Let's begin with a glutamine. It sits on a helix of our target, a bacterial B12-binding domain-containing protein, and three light-chain residues of our starting antibody Fv gather around it.

Here is the target: MPERRWRHRKERIMALNKFGFIFTGEGLDPCSDRAVIEKGQFSAIIIGMSNPDGVEKIAQELVQDGVQLIELCGGFGPLWTSRVINAIKNQIPVGSVGYGPESINMMAELFPAT

And here is the starting antibody: VH: QVQLQESGPGLVKPSETLSLTCTVSGFSVSFDVWHWVRQAPGKGLEWLGVIFLNGDPSYNTPFTSRLTISVDTSKNQFSLKLSSVTAADTAVYYCARLGLSLADHWGQGTLVTVSS VL: EIVLTQSPDFQSVTPKEKVTITCRASQSIGSSLHWYQQKPDQSPKLLIKHASTLVSGIPSRFSGSGSGTDFTLTINSLEAEDAATYYCQQRDLFLYTFGQGTKLEIK

This is the structural model for those sequences.
């Protein structure tokens, strides 16, 4: 017999239809540098910011918009991912992009020290 | 295309429970975060609370002991219960989807009068 | 708790005049201040988000400015249909707060 948690969980189980992606880029303002892809009931909210400072408030805003999953670009890494998770009290999953060893030298060339 | 409609009794006696339902059309209630907002006659907007996707609510501080917001996915509805009402709870009640990145949607509002 | 205080509470205005409404937050909220319009007997409508970003379809005579604690909504040539009550709103820490409202009437 299925556990009773299946019935409660089934009432709240939903397909992924709204997610947020946050990336960094020079000069970007997270209040204005946004894009939305919408089709049917699916939405993707894409937000650019100049650096990871302030991402906690952006993540909280995405939760308030009903976002079900937050993905962070590779500029964030696991430490910023942990800060985002804490800021939203682990209400939805949060992940970030990682790069394998075959990309490390190319990443260093793309982002040289000034 | 998303439409919200409040329903419930327009008259509630003092000390009883005010109960309202919002029917969501054109969108699944399971795919968003839902709010209740009220407005006493001649007064400003007052946010009551929200229910998030995980089923956790957040309630405005004065209401934490009296307010319950819940979702019924089988009827595509979400609901408000406010216990121990007084005349101060007389207001127009709105259900809403308060979006910033996506468009916001409001019901048309329903007046609930608390009177003997 | 963050309190939003609007000024003025009420203003009677002539068409084509410039109207300025202010909102002050009790603590810094960055640019996380949003403006709503509510016409008589209607539901509220979002006008401006993040202090200065105009919602699609809202006339360009509406603008917003400010950051931190002090914010301004400007209507740069009032039209008769702008007679409404205007509310500022913030959403910090999953708690939503409206200002007390500013009612604009047409003379």
């Amino acid at each position: 017999m299925p556990e009773r948690r299946w019935r409660h969980r089934k009432e709240r189980i939903m397909a992924l239809n709204k997610f947020g992606f946050i990336f960094t880029g020079e000069g970007l303002d997270p209040c204005s540098d946004r894009a939305v892809i919408e089709k049917g009931q699916f939405s993707a909210i894409i937000i650019g910011m100049s650096n990871p400072d302030g991402v906690e408030k952006i993540a909280q805003e995405l939760v308030q918009d009903g976002v079900q999953l937050i993905e962070l670009c590779g500029g964030f890494g696991p430490l910023w991912t942990s800060r985002v998770i804490n800021a939203i009290k682990n209400q939805i999953p949060v992940g970030s992009v990682g790069y394998g060893p075959e990309s490390i030298n190319m990443m260093a060339e793309l982002f040289p020290a000034t | 295309q998303v439409q919200l409609q409040e329903s419930g009794p327009g008259l509630v006696k003092p000390s009883e429970t005010l109960s309202l339902t919002c029917t969501v059309s054109g969108f699944s209630v399971s795919f968003d975060v839902w709010h209740w907002v009220r407005q006493a006659p001649g007064k400003g907007l007052e946010w009551l609370g929200v229910i998030f996707l995980n089923g956790d609510p957040s309630y405005n501080t004065p209401f934490t002991s009296r307010l319950t917001i819940s979702v019924d996915t089988s009827k595509n509805q979400f609901s408000l219960k406010l216990s121990s009402v007084t005349a101060a709870d007389t207001a127009v009640y709105y259900c809403a989807r308060l979006g910033l990145s996506l468009a916001d949607h409001w019901g048309q509002g329903t007046l609930v009068t608390v009177s003997s | 708790e963050i309190v939003l205080t609007q000024s003025p509470d009420f203003q009677s205005v002539t068409p084509k005049e410039k109207v300025t409404i202010t909102c002050r937050a009790s603590q810094s909220i960055g640019s996380s201040l949003h403006w709503y319009q509510q016409k008589p007997d209607q539901s509220p409508k979002l006008l401006i988000k993040h202090a200065s970003t105009l919602v699609s379809g809202i006339p360009s005579r509406f603008s917003g400015s400010g950051s931190g604690t002090d914010f301004t909504l400007t209507i740069n040539s009032l039209e008769a249909e702008d007679a409404a009550t205007y509310y500022c709103q913030q959403r910090d820490l999953f708690l939503y707060t409206f200002g007390q409202g500013t009612k604009l009437e047409i003379k």

Every structure and binding effect I describe is a model's prediction, and none is an experimental finding. Numbering runs sequentially along each chain. I label antibody residues heavy-chain or light-chain; the others belong to the target.

Our glutamine is Gln64, met by light-chain Arg91, Phe94 and Tyr96. Next door, Asp65 hydrogen-bonds to CDR-H3, while Lys18 forms a salt bridge with heavy-chain Asp32, and Lys57 with light-chain Asp92. This antibody is the current lead, and each mutant is built on the lead of the moment.

We start with heavy-chain Phe52→Arg, Leu100→His and Ser101→Val. The predicted binding call is a loss. The arginine trades contacts with Arg12 and Val63 for a hydrogen bond to Gln91. In CDR-H3, the histidine adds bonds to Arg34 and Asp65, but valine cannot make serine's side-chain bonds to that pair. The missing hydroxyl may be part of the cost.

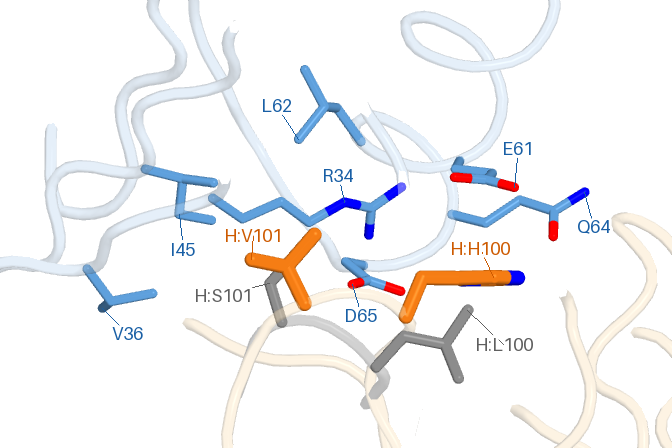
Heavy-chain Ser101→Val and Leu100→His, old side chains gray and new ones orange, with target Arg34, Ile45 and Asp65 in blue. In every panel, a dashed line is a polar contact in that particular model; the description keeps to bonds found in a majority of the models.

When heavy-chain Phe27→Asn and Phe31→Val are introduced with light-chain Asp92→Gln and Leu95→Asn, the modelled complex is far weaker. No reliable pose emerges, so we can only say what is removed: two CDR-H1 rings that lay against Gln41, and the charge that paired with Lys57.

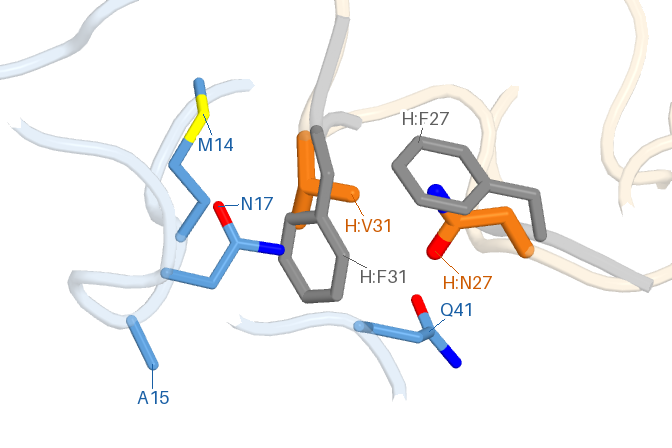
Heavy-chain Phe31→Val and Phe27→Asn, laid onto the lead's pose near Met14, Asn17 and Gln41.

Next we examine heavy-chain Phe31→Asn with light-chain Ser31→His and Leu93→Asn, and the computed result is a gain over the current lead. The heavy-chain asparagine gives up Met14 and Gln41, keeps Asn17 and adds a backbone hydrogen bond with Lys18. The histidine reaches Cys31, where serine had no steady partner, and light-chain Asn93 turns a glancing touch on Gln60 into a hydrogen bond. Amides plausibly suit these polar neighbours, though we cannot divide the credit. All three changes carry forward.

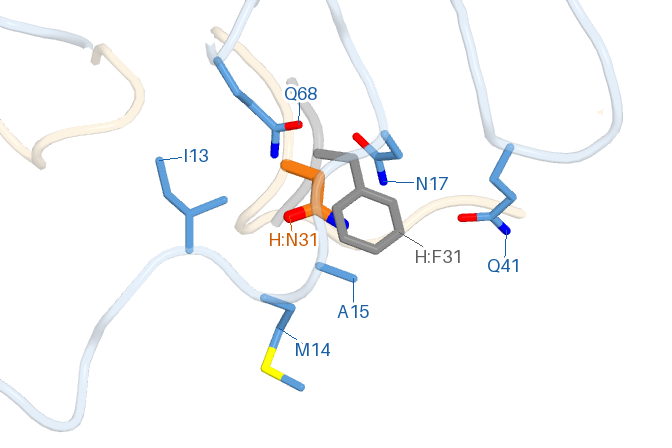
Heavy-chain Phe31→Asn beside Met14, Asn17 and Gln41.

As a mutant of this new lead, heavy-chain Pro57→Thr and Gly99→Ala with light-chain Asn93→Phe is predicted to bind about equally well. The phenylalanine exchanges the Gln60 hydrogen bond for packing across Gln60, Val63, Gln64 and Ile88. The alanine rests against Asp65, and the threonine stays clear of the target. New packing may offset lost polar contacts, and we keep the current lead.

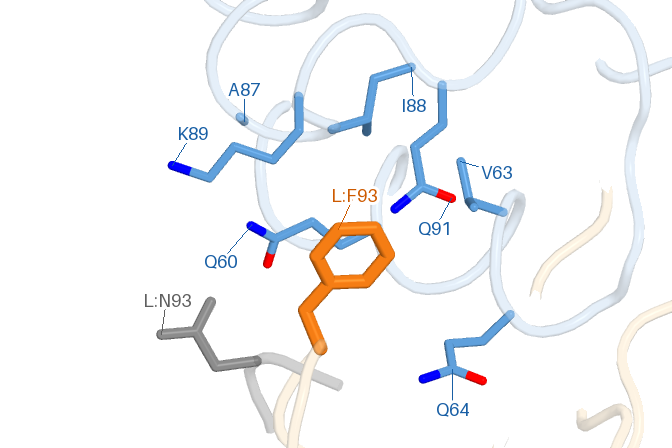
Light-chain Asn93→Phe among Gln60, Val63, Gln64 and Ile88.

For heavy-chain Leu102→Phe with light-chain His50→Ile, Asp92→Tyr and Phe94→Leu, the predicted call is a large loss, with no dependable pose. In the lead, heavy-chain Leu102 fits among Lys18, Ser43, Ile45 and Asp65, where a ring might be crowded. The light chain also gives up the groups that bond to Arg34, Glu61 and Lys57, and a ring that covered Val63.

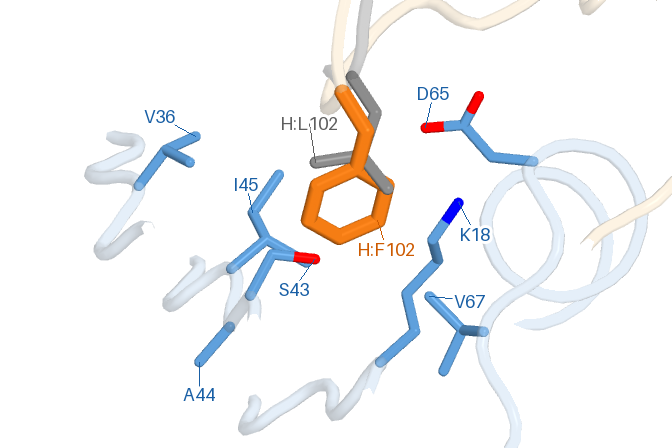
Heavy-chain Leu102→Phe with Lys18, Ser43, Ile45 and Asp65.

With heavy-chain Gly26→His, Leu53→Met and Asn54→Gln, the modelled complex is essentially no different. Methionine lies against Gly66 and Gln68 just as leucine does, suggesting that a flexible hydrophobic side chain can stand in here. The glutamine only grazes Gln91, like the asparagine before it, and the histidine finds no steady partner. The lead stays.

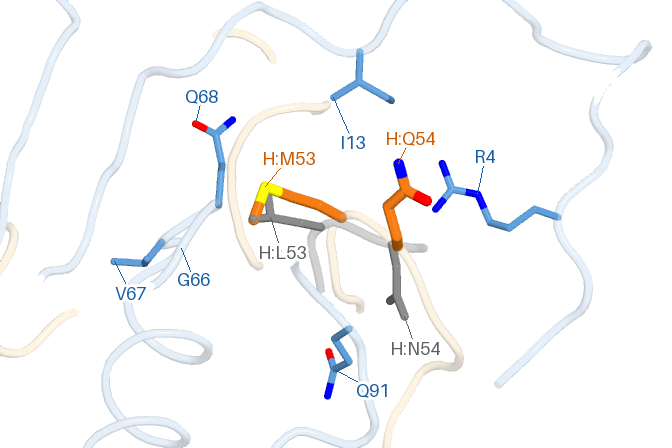
Heavy-chain Leu53→Met and Asn54→Gln near Gly66, Gln68 and Gln91.

We turn to heavy-chain Leu53→His, Asn54→Asp and Leu102→Glu with light-chain Asp92→Tyr, and the computed result is a large loss relative to the lead. The pose is uncertain. Two packing leucines and the partner of Lys57 are gone, and the glutamate would sit near Asp65, where I would expect repulsion.

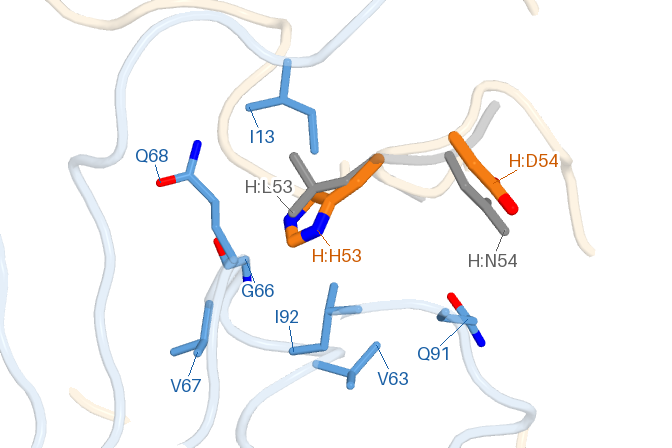
Heavy-chain Leu53→His and Asn54→Asp, laid onto the lead's pose by Gly66, Gln68 and Gln91.

The mutant with heavy-chain Asp32→Asn and Leu53→Ile plus light-chain Asn93→Gly is predicted to be a weaker binder. The salt bridge to Lys18 becomes a hydrogen bond, presumably a poorer match for a charged amine. Isoleucine leaves Gly66 for Ile92 while keeping Gln68. Glycine makes a backbone bond with Gln64, but has no side chain to offer Gln60.

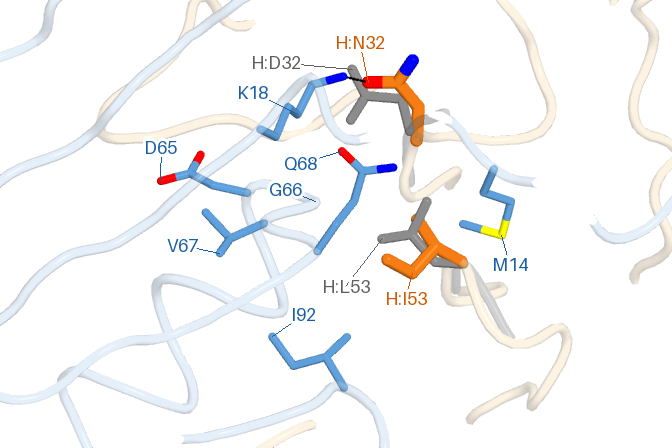
Heavy-chain Leu53→Ile and Asp32→Asn with Lys18, Gly66, Gln68 and Ile92.

The computed call for heavy-chain Leu53→Asp and Leu100→Ile with light-chain Arg91→Leu is a loss. The aspartate makes a backbone bond with Arg12 but abandons Gly66 and Gln68, and the isoleucine holds Asp65 while losing Glu61. The new light-chain leucine does settle against Glu61 and Gln64, apparently without making up for that lost packing.

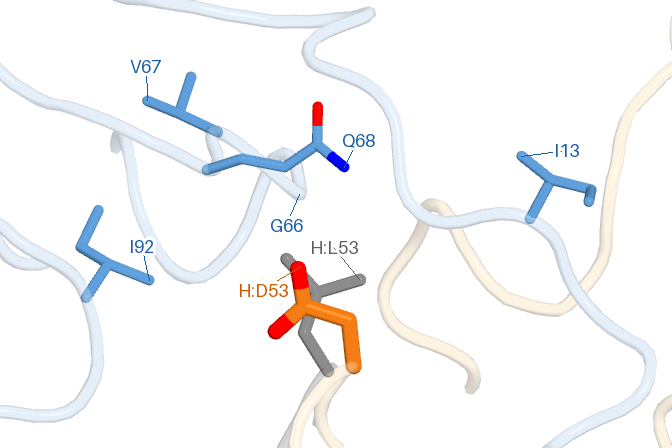
Heavy-chain Leu53→Asp beside Gly66, Val67 and Gln68.

When we introduce heavy-chain Ser30→Trp and Leu98→Asn with light-chain Phe94→Tyr, the modelled complex is much weaker. Tryptophan gains packing on Arg12 and Met14, the asparagine only skims the target, and tyrosine keeps Val63 and Gln64 but loses Gln60. Meanwhile heavy-chain Leu100 moves from Glu61 to Lys18 and Ser43, and heavy-chain Arg97 releases the Asp65 backbone. A rearranged CDR-H3 may be the trouble.

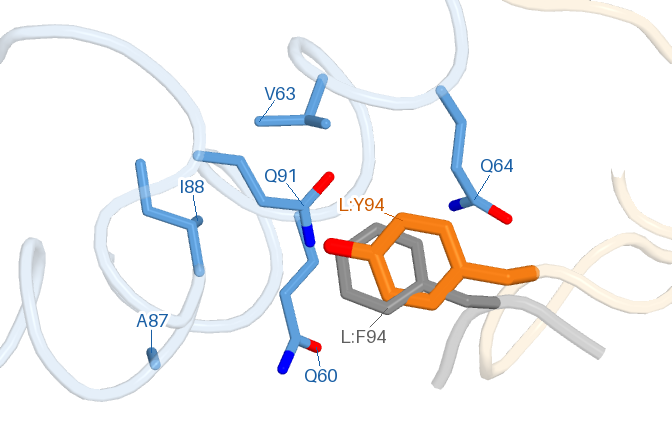
Light-chain Phe94→Tyr with Gln60, Val63 and Gln64.

Now we examine heavy-chain Ser58→Thr, Ser101→Asp and Leu102→Gly with light-chain Tyr96→Ile, and predicted binding falls far below the lead's. The aspartate puts negative charge beside Glu61 and Asp65, which probably repel it. Glycine loses all of leucine's packing, isoleucine loses tyrosine's contact with Gln64, and the Lys18 salt bridge goes too. The threonine remains outside the interface.

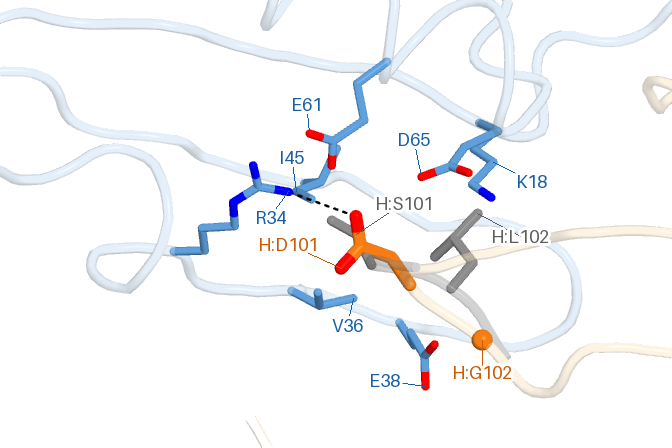
Heavy-chain Ser101→Asp and Leu102→Gly among Lys18, Ile45, Glu61 and Asp65.

As a mutant of the current lead, heavy-chain Phe52→Val and Leu53→Lys with light-chain Phe94→Leu is expected to bind more weakly. Valine no longer reaches Gln64, and the light-chain leucine keeps Gln64 but drops Gln60 and Val63. The lysine finds hydrogen bonds to Asn17 and the Gly66 backbone, and the pose shifts. Perhaps the two rings help seat the antibody on this helix.

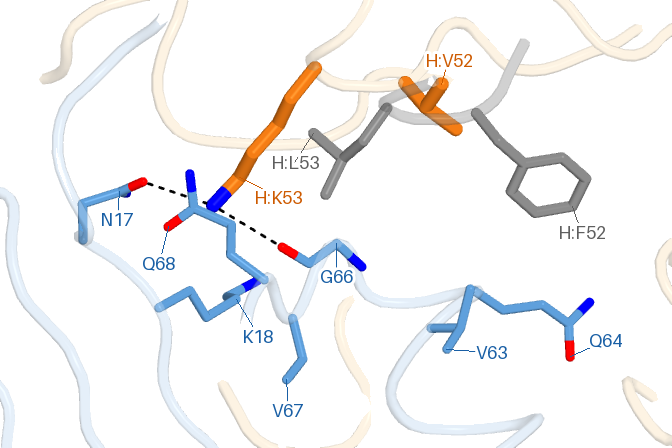
Heavy-chain Leu53→Lys and Phe52→Val near Asn17, Gln64, Gly66 and Gln68.

For heavy-chain Leu98→Ser and Gly99→Tyr with light-chain Arg91→Ser, the predicted call is a large loss. In the lead, the two heavy-chain residues merely brush Gln64 and Asp65, and the arginine has a backbone bond with Gln64. Tyrosine in place of glycine could distort the loop, but without a trustworthy pose the contacts cannot tell us.

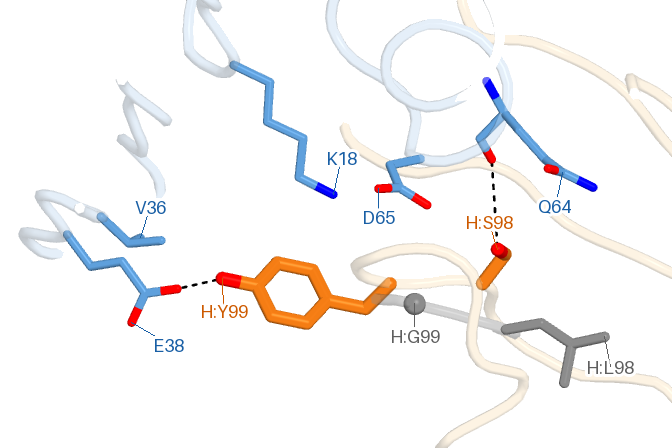
Heavy-chain Gly99→Tyr and Leu98→Ser with Lys18, Gln64 and Asp65.

Put in heavy-chain Asp32→Asn, Leu53→Ile and Gly99→Ala with light-chain Tyr96→Thr, and the modelled complex is far weaker. This time the asparagine loses Lys18 altogether, and the isoleucine ends up at Gln60 and Val63. The alanine only grazes Gln64, and threonine loses tyrosine's hold on it. We have seen all three heavy-chain changes with milder outcomes, so I suspect the missing tyrosine, though the combination could also be responsible.

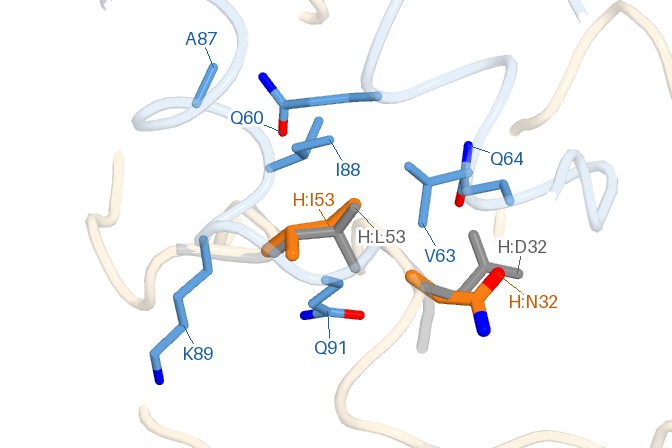
Heavy-chain Leu53→Ile and Asp32→Asn near Gln60, Val63 and Gln64, with the lead laid onto the mutant's pose.

We look next at heavy-chain Ala103→Lys with light-chain Ser52→Lys, Thr53→Val and Arg91→Asn, and the computed result is a gain over the lead. Light-chain Lys52 forms a salt bridge with Asp29 and leans on Cys31, where serine made no steady contact. Valine turns threonine's faint touch into packing on Cys31 and Ser32. The asparagine preserves the backbone bond with Gln64, light-chain Tyr96 adds a hydrogen bond there, and heavy-chain Lys103 stays off the target. The wider CDR-L2 footprint plausibly outweighs some lost heavy-chain hydrogen bonds. All four changes carry forward.

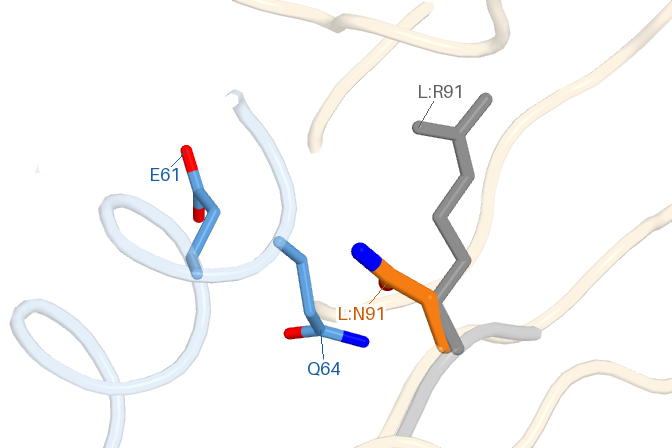
Light-chain Arg91→Asn beside Glu61 and Gln64.

Built on that lead, heavy-chain Leu53→Val with light-chain Asn91→Arg and Asn93→Leu is predicted to be a far weaker binder, and it cannot be placed reliably. Valine may fall short of Gly66 and Gln68, and leucine lacks the amide that bonded to Gln60. Earlier leads carried the arginine, so the size of this drop is hard to explain.

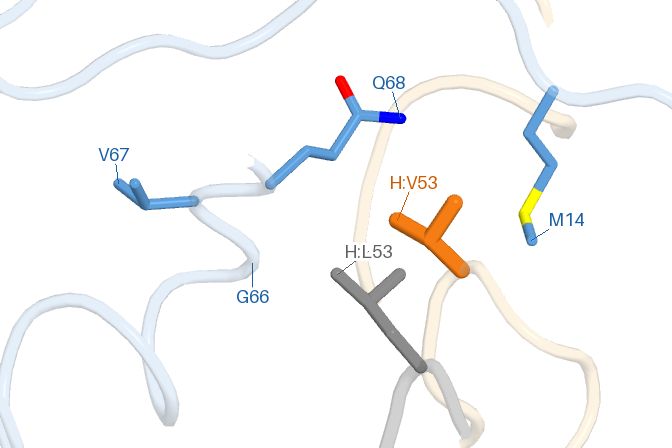
Heavy-chain Leu53→Val with Met14, Gly66 and Gln68.

The computed call for heavy-chain Ser30→Gly with light-chain Ser32→Asp and Asn93→Leu is a loss. Glycine loosens the packing on Met14, and leucine forfeits the Gln60 hydrogen bond. The aspartate, at a previously idle position, gains a salt bridge with Lys57 but also sits near Glu61, so repulsion may cancel the attraction.

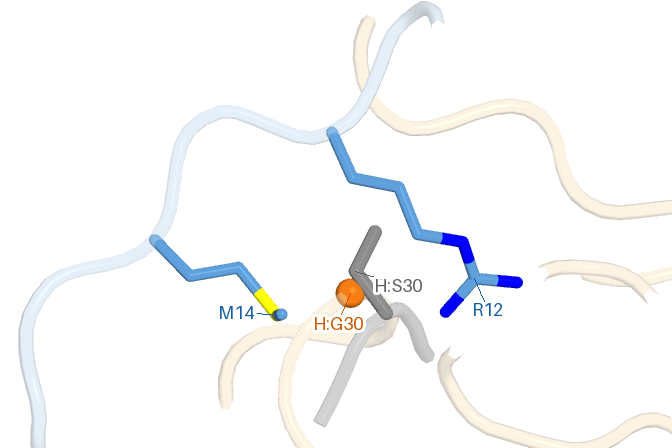
Heavy-chain Ser30→Gly next to Arg12 and Met14.

When heavy-chain Ser30→Gly and Leu53→Ile come with light-chain Ser32→Asp and Lys52→Ser, the modelled complex is weaker. Glycine loses Met14, isoleucine keeps Gly66 but not Gln68, and the aspartate again meets both Lys57 and Glu61. Going back to serine removes the Asp29 salt bridge and a contact with Cys31, which fits a useful role for that lysine without isolating it.

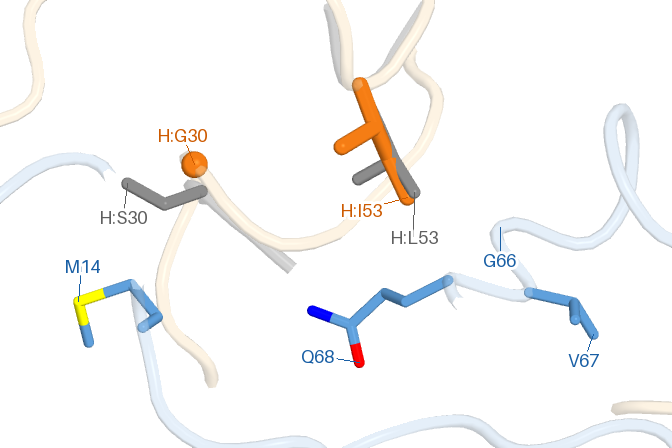
Heavy-chain Leu53→Ile and Ser30→Gly near Met14, Gly66 and Gln68.

So our best design carries heavy-chain Phe31→Asn and Ala103→Lys, with light-chain Ser31→His, Ser52→Lys, Thr53→Val, Arg91→Asn and Leu93→Asn. It is predicted to bind far better than the starting antibody, and its interface is modelled with confidence.

Here is its sequence: VH: QVQLQESGPGLVKPSETLSLTCTVSGFSVSNDVWHWVRQAPGKGLEWLGVIFLNGDPSYNTPFTSRLTISVDTSKNQFSLKLSSVTAADTAVYYCARLGLSLKDHWGQGTLVTVSS VL: EIVLTQSPDFQSVTPKEKVTITCRASQSIGHSLHWYQQKPDQSPKLLIKHAKVLVSGIPSRFSGSGSGTDFTLTINSLEAEDAATYYCQQNDNFLYTFGQGTKLEIK

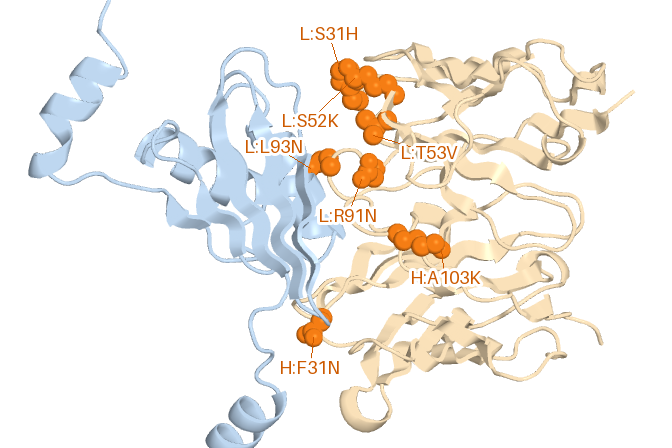
The whole final complex, with the target pale blue, the antibody pale orange and the side chains that differ from the start as orange spheres.

What, then, does this target want? The changes come in groups, so each preference is an inference. Along the helix bearing Gln64, the predictions favor aromatic rings at heavy-chain Phe52 and light-chain Phe94 and Tyr96. Facing Gln60, they favor light-chain Asn93, with phenylalanine a possible alternative. Around Asp65, they favor the small hydroxyl of heavy-chain Ser101 between heavy-chain Leu100 and Leu102. Over Gly66 and Gln68, they favor leucine or methionine at heavy-chain position 53.

Around that core, they favor matched charges: heavy-chain Asp32 for Lys18, light-chain Asp92 for Lys57, and light-chain Lys52 for Asp29. Light-chain His31, His50 and Val53 supply packing around Cys31, and a small amide at heavy-chain position 31 suffices beside Asn17.

And they favor leaving the rings and the CDR-H3 leucines in place, keeping every salt bridge charged, and avoiding new acidic side chains next to Glu61 or Asp65.